Researcher: What surface does the binder cover on this target, a nuclear transport factor 2 family protein from Gammaproteobacteria? The binder is a nanobody, numbered sequentially along its chain.

Target: MSTEASCKLDIMEVMSRYALASDNKNYDLLRSLFSDDATISMQFDSDFLGGQGVHFDDPASFIAFVKETATVYRASQHLLGNPLIDVDGEVASIRVNLIGTAFYQDTSTPDTTLYGFYEVALAKMPGSWKIQKLTFTSIGSK

Starting nanobody: QVQLVESGGGLVQAEGSLRLSCLVSGDFSGLASLGWYRQAPGKQREFVARIIFTGATNYADSVRGRFTISKDNSKKTLYLQMGSLQPEDTAVYYCRLLDGGEYWGQGTQVTVSS

Predicted structure:
């Protein structure tokens, strides 16, 4: 039985909790998954007013952005798949695909499905793995 | 680095209409959340309308059905179409962008006379 295999399961659990926290709008849980010095980046080929990617220097600013955008959602679902995990002692990385669907409070607004992937750096801390860097890259949406 | 410039305010009689514009310049995300807020004299700034990167919108209850938020990507401009205006809508209207940082315009005055 490999300690590496147990670490990979724990890391996938962190990402599963990220999806759950996001979908349930549980921002305390979401915050708990990040180290205090974590950074978050999101990269899109978007033409929303000519915008580019966004970078958050701390988890609080990322959660503020998530909270604001979530006000338009009735529900959401982050479906994660095809994880590739590397563990090297007390640091690790995961690449995992996302299919994310938003269901809007205004039911006349069509559902949005976002396709992309996360690239996440983690560190082992007392009691759990914590996200130190999270990057999302969009492939497209419908 | 992000600059927001509002225009289109003015004096209008009750039941009238105005269209506010907010020109956005600088480096910002395609995931930006854009919105309009307003502040009446002696009151706290309050939310009016929001549009997110998917095009989905949200409105304060006090303006739902009377105001419409929209955008023009090619002009990098956010709009607020205000109809059925009432004296209670009198305020300074601010454009706001949230994108890793929070950015505000200088505001444009809207005054609705009875």

Modeller: It covers the target's hydrophobic loop around F48 and L49, strand residues M42 and V54, a helix running through F65, E68 and V72, and the area around Y104. All structures and outcomes here are predictions, with no measurement behind them. The starting nanobody is our first reference.

Researcher: The first mutant changes the binder's F to V at position 28, G to S at 30 and R to K at 50. How does it fare?

Modeller: It is predicted to bind far worse. In the reference, F28 and G30 make backbone hydrogen bonds with target Q52, and R50 forms a salt bridge with target E68. The mutant has no reliable placement, so its contacts cannot explain the loss.

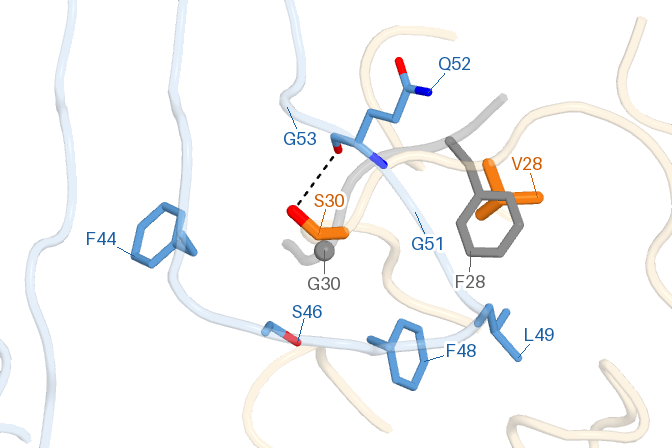
F to V at 28 and G to S at 30 near target F48, L49 and Q52, with old side chains gray, new ones orange and target residues blue. Dashes in these pictures mark polar contacts in a single prediction; the text goes by what most predictions agree on, which may be fewer bonds.

Researcher: What about F to Y at position 53, N to W at 58 and G to S at 100?

Modeller: The set is predicted to be harmless but no improvement, so the reference stays. Y53 gains contact with target F44 and F48, and S100 with target F56, while position 58 trades target V72 for Q105.

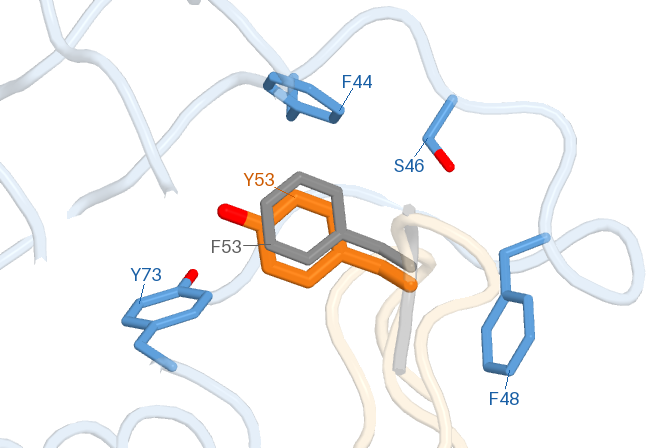
F to Y at 53, beside target F44, F48 and Y73.

Researcher: And F to I at position 28, F to W at 53 and A to G at 56?

Modeller: This mutant comes out ahead in the prediction and becomes the reference. Where F53 only grazed the target, W53 rests against its F48, F65 and T69. The larger ring plausibly bridges loop and helix, although the mutations share the credit. I28 keeps target L49, and G56 largely releases target Y104.

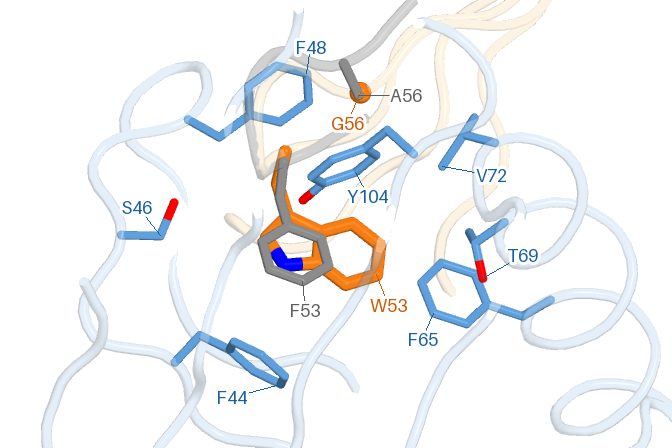
F to W at 53 and A to G at 56, with target F48, F65, T69 and Y104.

Researcher: Next, G to D at position 55 and N to Y at 58?

Modeller: The pair is computed to be favorable and is carried forward. In CDR2, Y58 gives up a hydrogen bond to the backbone of target T71 but spreads across T71, V72 and Q105. That broader cover may be the gain, since D55 only brushes target T109.

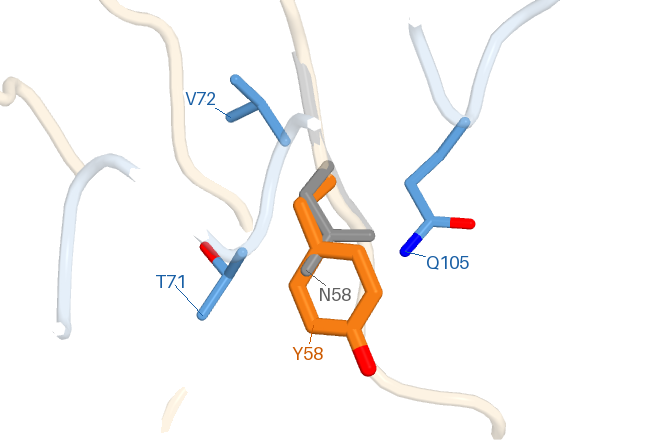
N to Y at 58, with target T71, V72 and Q105.

Researcher: How about L to A at position 34, I to L at 52 and L to I at 98?

Modeller: That mutant is predicted to bind worse. The short A34 scarcely reaches target F48 and L49, L52 loses target V72, and I98 loses target F65. The binder also shifts, perhaps because its hydrophobic fit loosens in several places.

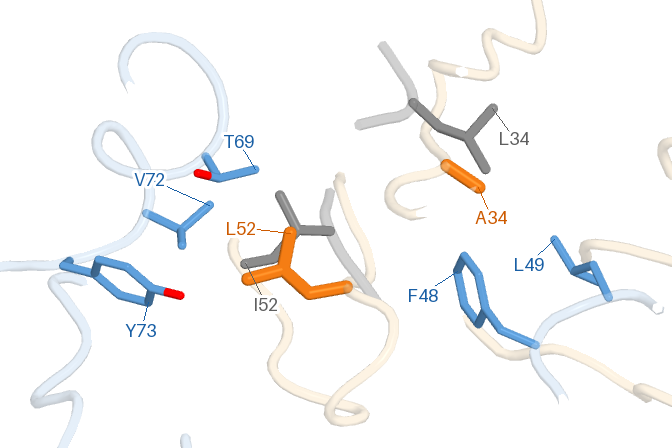
L to A at 34 and I to L at 52, with target F48, L49 and V72.

Researcher: Then T to K at position 57, L to F at 98 and G to S at 100?

Modeller: Together they are predicted to be helpful, giving a new reference. K57 lies against target D106 and hydrogen-bonds to T109. In CDR3, F98 adds target A64 to F65 and E68, and S100 meets target F56. The binder's G30 switches its backbone bond from target Q52 to G53. No single mutation can be credited.

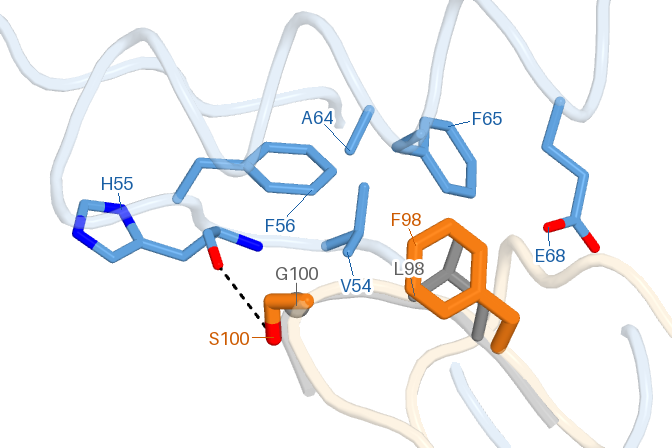
L to F at 98 and G to S at 100, with target F56, A64, F65 and E68.

Researcher: What happens with I to L at position 28, G to P at 30 and Y to F at 58?

Modeller: The mutant falls far behind in the prediction. Proline has no backbone NH, and P30 loses the bond to target G53, touching S46 and G51 instead. L28 slips from target L49. F58 keeps the tyrosine's partners, so the CDR1 mutations look more suspect.

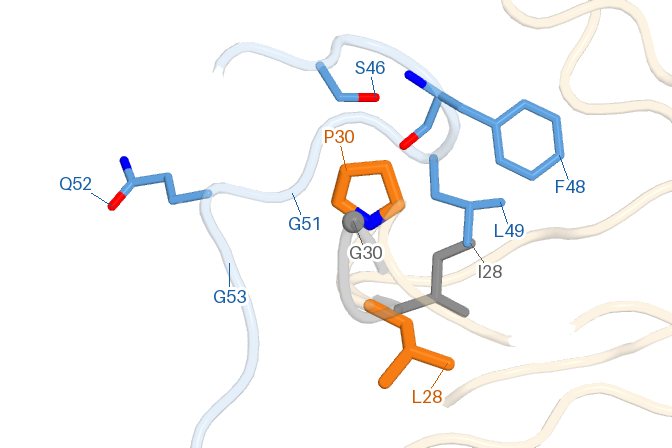
I to L at 28 and G to P at 30, with target S46, L49, G51 and G53.

Researcher: And G to S at position 30, S to T at 33 and R to L at 96?

Modeller: These are computed to be strongly unfavorable. Target E68 loses both its hydrogen bond from S33 and its salt bridge from R96, as T33 turns to target T69 and leucine has no charge to offer. New bonds from S30 to target Q52 apparently cannot compensate.

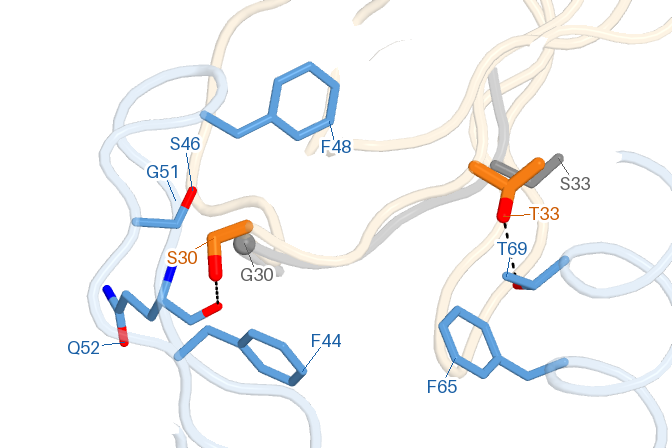
G to S at 30 and S to T at 33, with target G51, Q52 and T69.

Researcher: Suppose S goes to V at position 33, D to S at 55 and R to K at 96?

Modeller: Predicted binding is far worse. K96 retains the salt bridge to target E68, and S55 the backbone bond to target T109. V33 touches the target's helix but lacks the hydroxyl that bonded to E68, which may leave that carboxylate poorly satisfied.

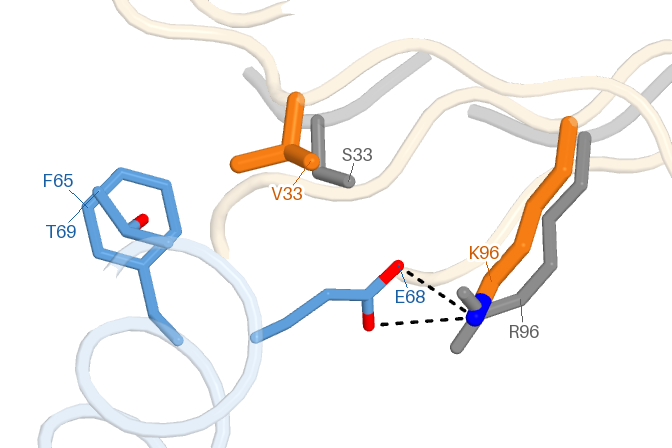
S to V at 33 and R to K at 96, with target F65, E68 and T69.

Researcher: What of S to L at position 29 and F to K at 98?

Modeller: The pair is predicted to be very harmful. L29 leaves target V54, and K98 touches target E68 but abandons A64 and F65. A charged chain is probably a poor substitute for a ring on that nonpolar patch.

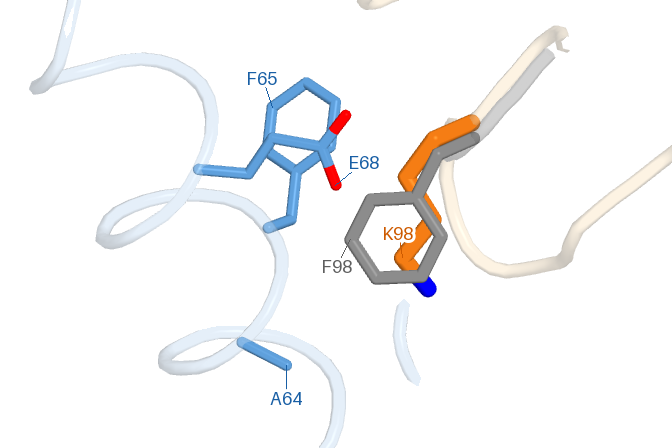
F to K at 98, with target A64, F65 and E68.

Researcher: And A to L at position 32 with R to K at 96?

Modeller: This comes out far behind in the prediction. L32 trades target F48 for F44, V54 and F65, while the binder's I28 loses target L49. K96 still pairs with target E68. The added bulk may displace CDR1, but lysine could also be responsible.

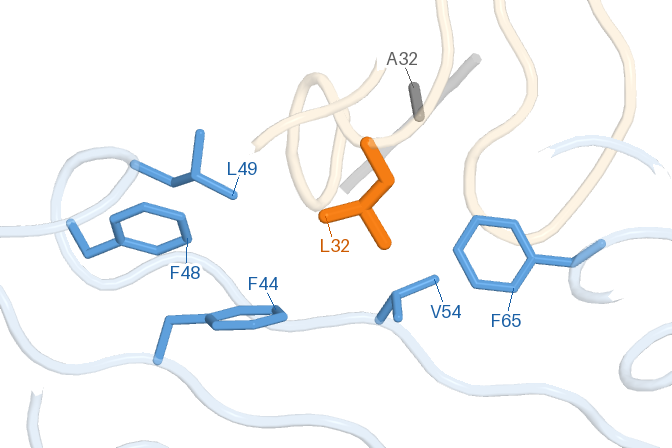
A to L at 32, with target F44, F48, V54 and F65.

Researcher: How do L to F at position 34, R to L at 50 and Y to K at 59 fare?

Modeller: They are computed to be highly unfavorable. L50 still touches target E68 but forfeits the salt bridge and the hydrogen bond to target T71. F34, despite its size, loses target F48. Position 59 remains marginal.

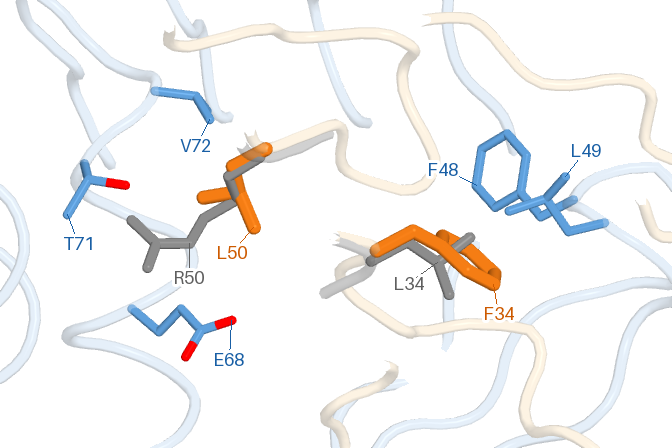
L to F at 34 and R to L at 50, with target F48, E68 and T71.

Researcher: Now Y to W at position 58, R to L at 96 and D to L at 99?

Modeller: The mutant is predicted to bind much worse. L99 gains target V54 and F65, but W58 loses target T71. The salt bridge from 96 to target E68 disappears, as does the binder's S33 hydrogen bond, suggesting that these interactions support each other.

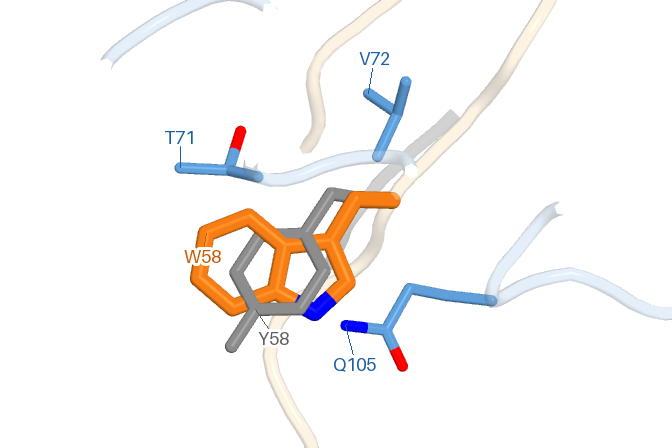
Y to W at 58, with target T71, V72 and Q105.

Researcher: What about R to N at position 96, D to F at 99 and S to T at 100?

Modeller: The prediction puts it far behind. N96 is polar but short and neutral, and target E68 loses both it and the binder's S33. F99 reaches target V54 and T100 keeps target F56, seemingly too little in return.

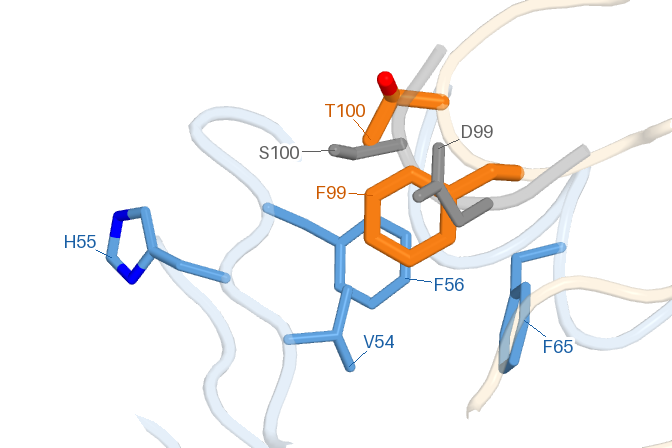
D to F at 99 and S to T at 100, with target V54 and F56.

Researcher: And L to H at position 31, T to S at 54 and F to Y at 98?

Modeller: These are predicted to be very harmful. S54 and Y98 preserve their contacts, whereas H31 keeps target F44 but loses M42 and V54. A polar ring may suit that greasy site poorly. The binder's W53 also leaves target F48 and F65.

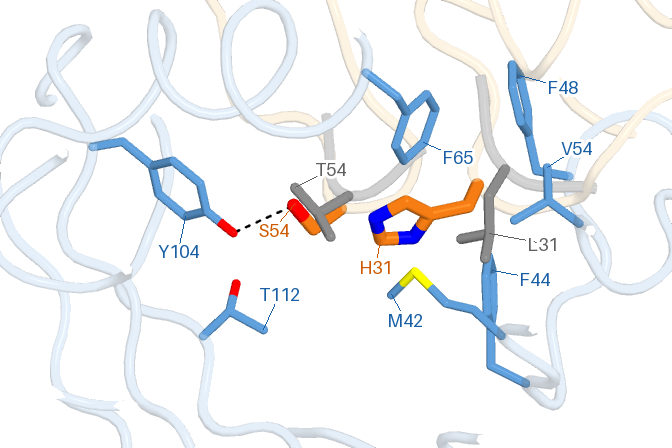
L to H at 31 and T to S at 54, with target M42, F44, V54 and Y104.

Researcher: What follows from S to T at position 33 and W to F at 53?

Modeller: Binding is predicted to be worse. T33 again bonds to target T69 instead of E68, and the smaller F53 meets target F44 in place of F48, F65 and T69. Either change could account for it.

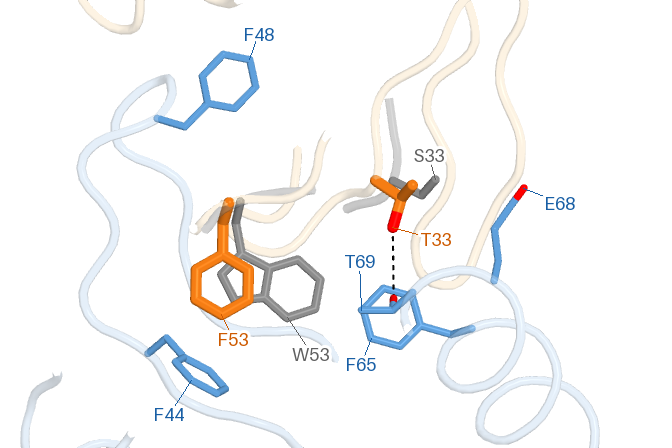
S to T at 33 and W to F at 53, with target F44, F48, E68 and T69.

Researcher: How about L to F at position 31, A to I at 32 and R to T at 96?

Modeller: The combination is computed to be strongly unfavorable. F31 keeps the leucine's partners and adds target Q43, but I32 loses target F48 and T96 cannot pair with target E68. The binder's I28 and L34 also release the target's loop, possibly through crowding.

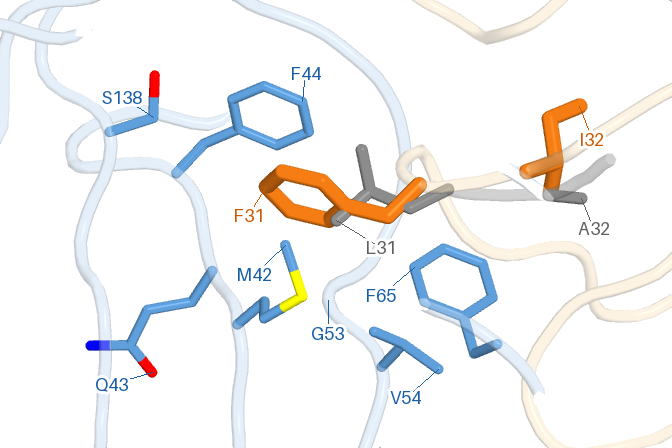
L to F at 31 and A to I at 32, with target M42, Q43, F44 and F65.

Researcher: And L to Y at position 97, F to V at 98 and D to E at 99?

Modeller: That mutant comes out behind in the prediction. Y97 gains target L49 and E99 gains target V54, but the small V98 loses target A64 and F65, which may outweigh both.

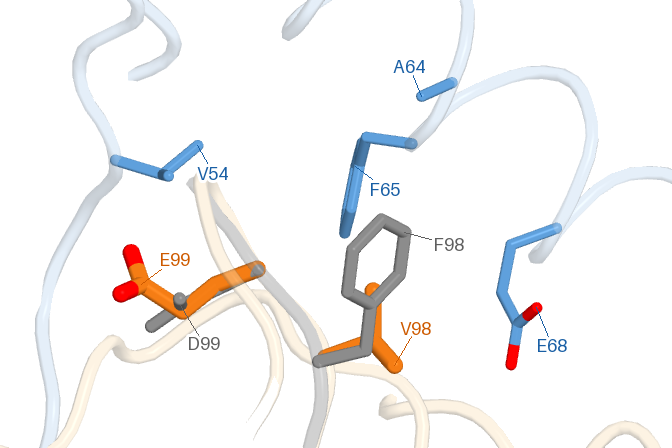
F to V at 98 and D to E at 99, with target V54, A64, F65 and E68.

Researcher: Which design is best overall?

Modeller: The reference carrying I28, W53, D55, G56, K57, Y58, F98 and S100. It is predicted to bind far better than the start, with a confidently modelled interface.

Final nanobody: QVQLVESGGGLVQAEGSLRLSCLVSGDISGLASLGWYRQAPGKQREFVARIIWTDGKYYADSVRGRFTISKDNSKKTLYLQMGSLQPEDTAVYYCRLFDSGEYWGQGTQVTVSS

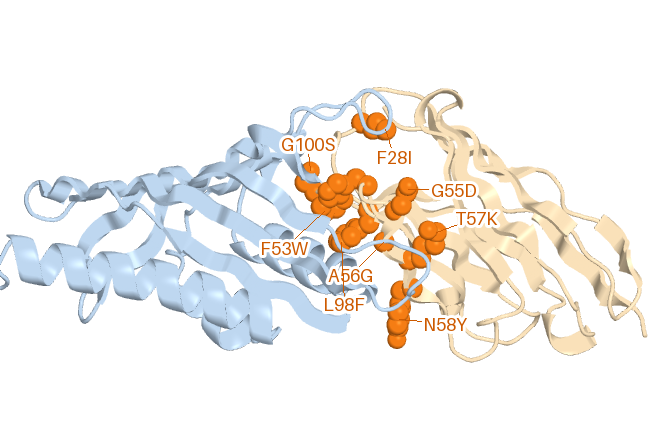
The final complex, with the target pale blue, the binder pale orange and side chains that differ from the start as orange spheres.

Researcher: So what does this target want from a binder?

Modeller: The predictions favor polar partners for target E68, surrounded by well-fitted hydrophobic contacts. On the binder, that means arginines at 50 and 96 and serine at 33. They favor W53 between the target's loop and helix, I52 and Y58 over its V72, F98 over its A64 and F65, and K57 reaching its D106 and T109. In CDR1, they favor small residues at 30 and 32, specifically glycine and alanine, with aliphatic I28, L31 and L34 against the target's nonpolar loop and strands.

They disfavor stripping E68 of partners, adding bulk at 32, placing a polar ring at 31, or losing the ring at 98. Even mutants with lysine at 96, which keeps the salt bridge, fare poorly. Because the mutations come in groups, each single-position preference remains an inference.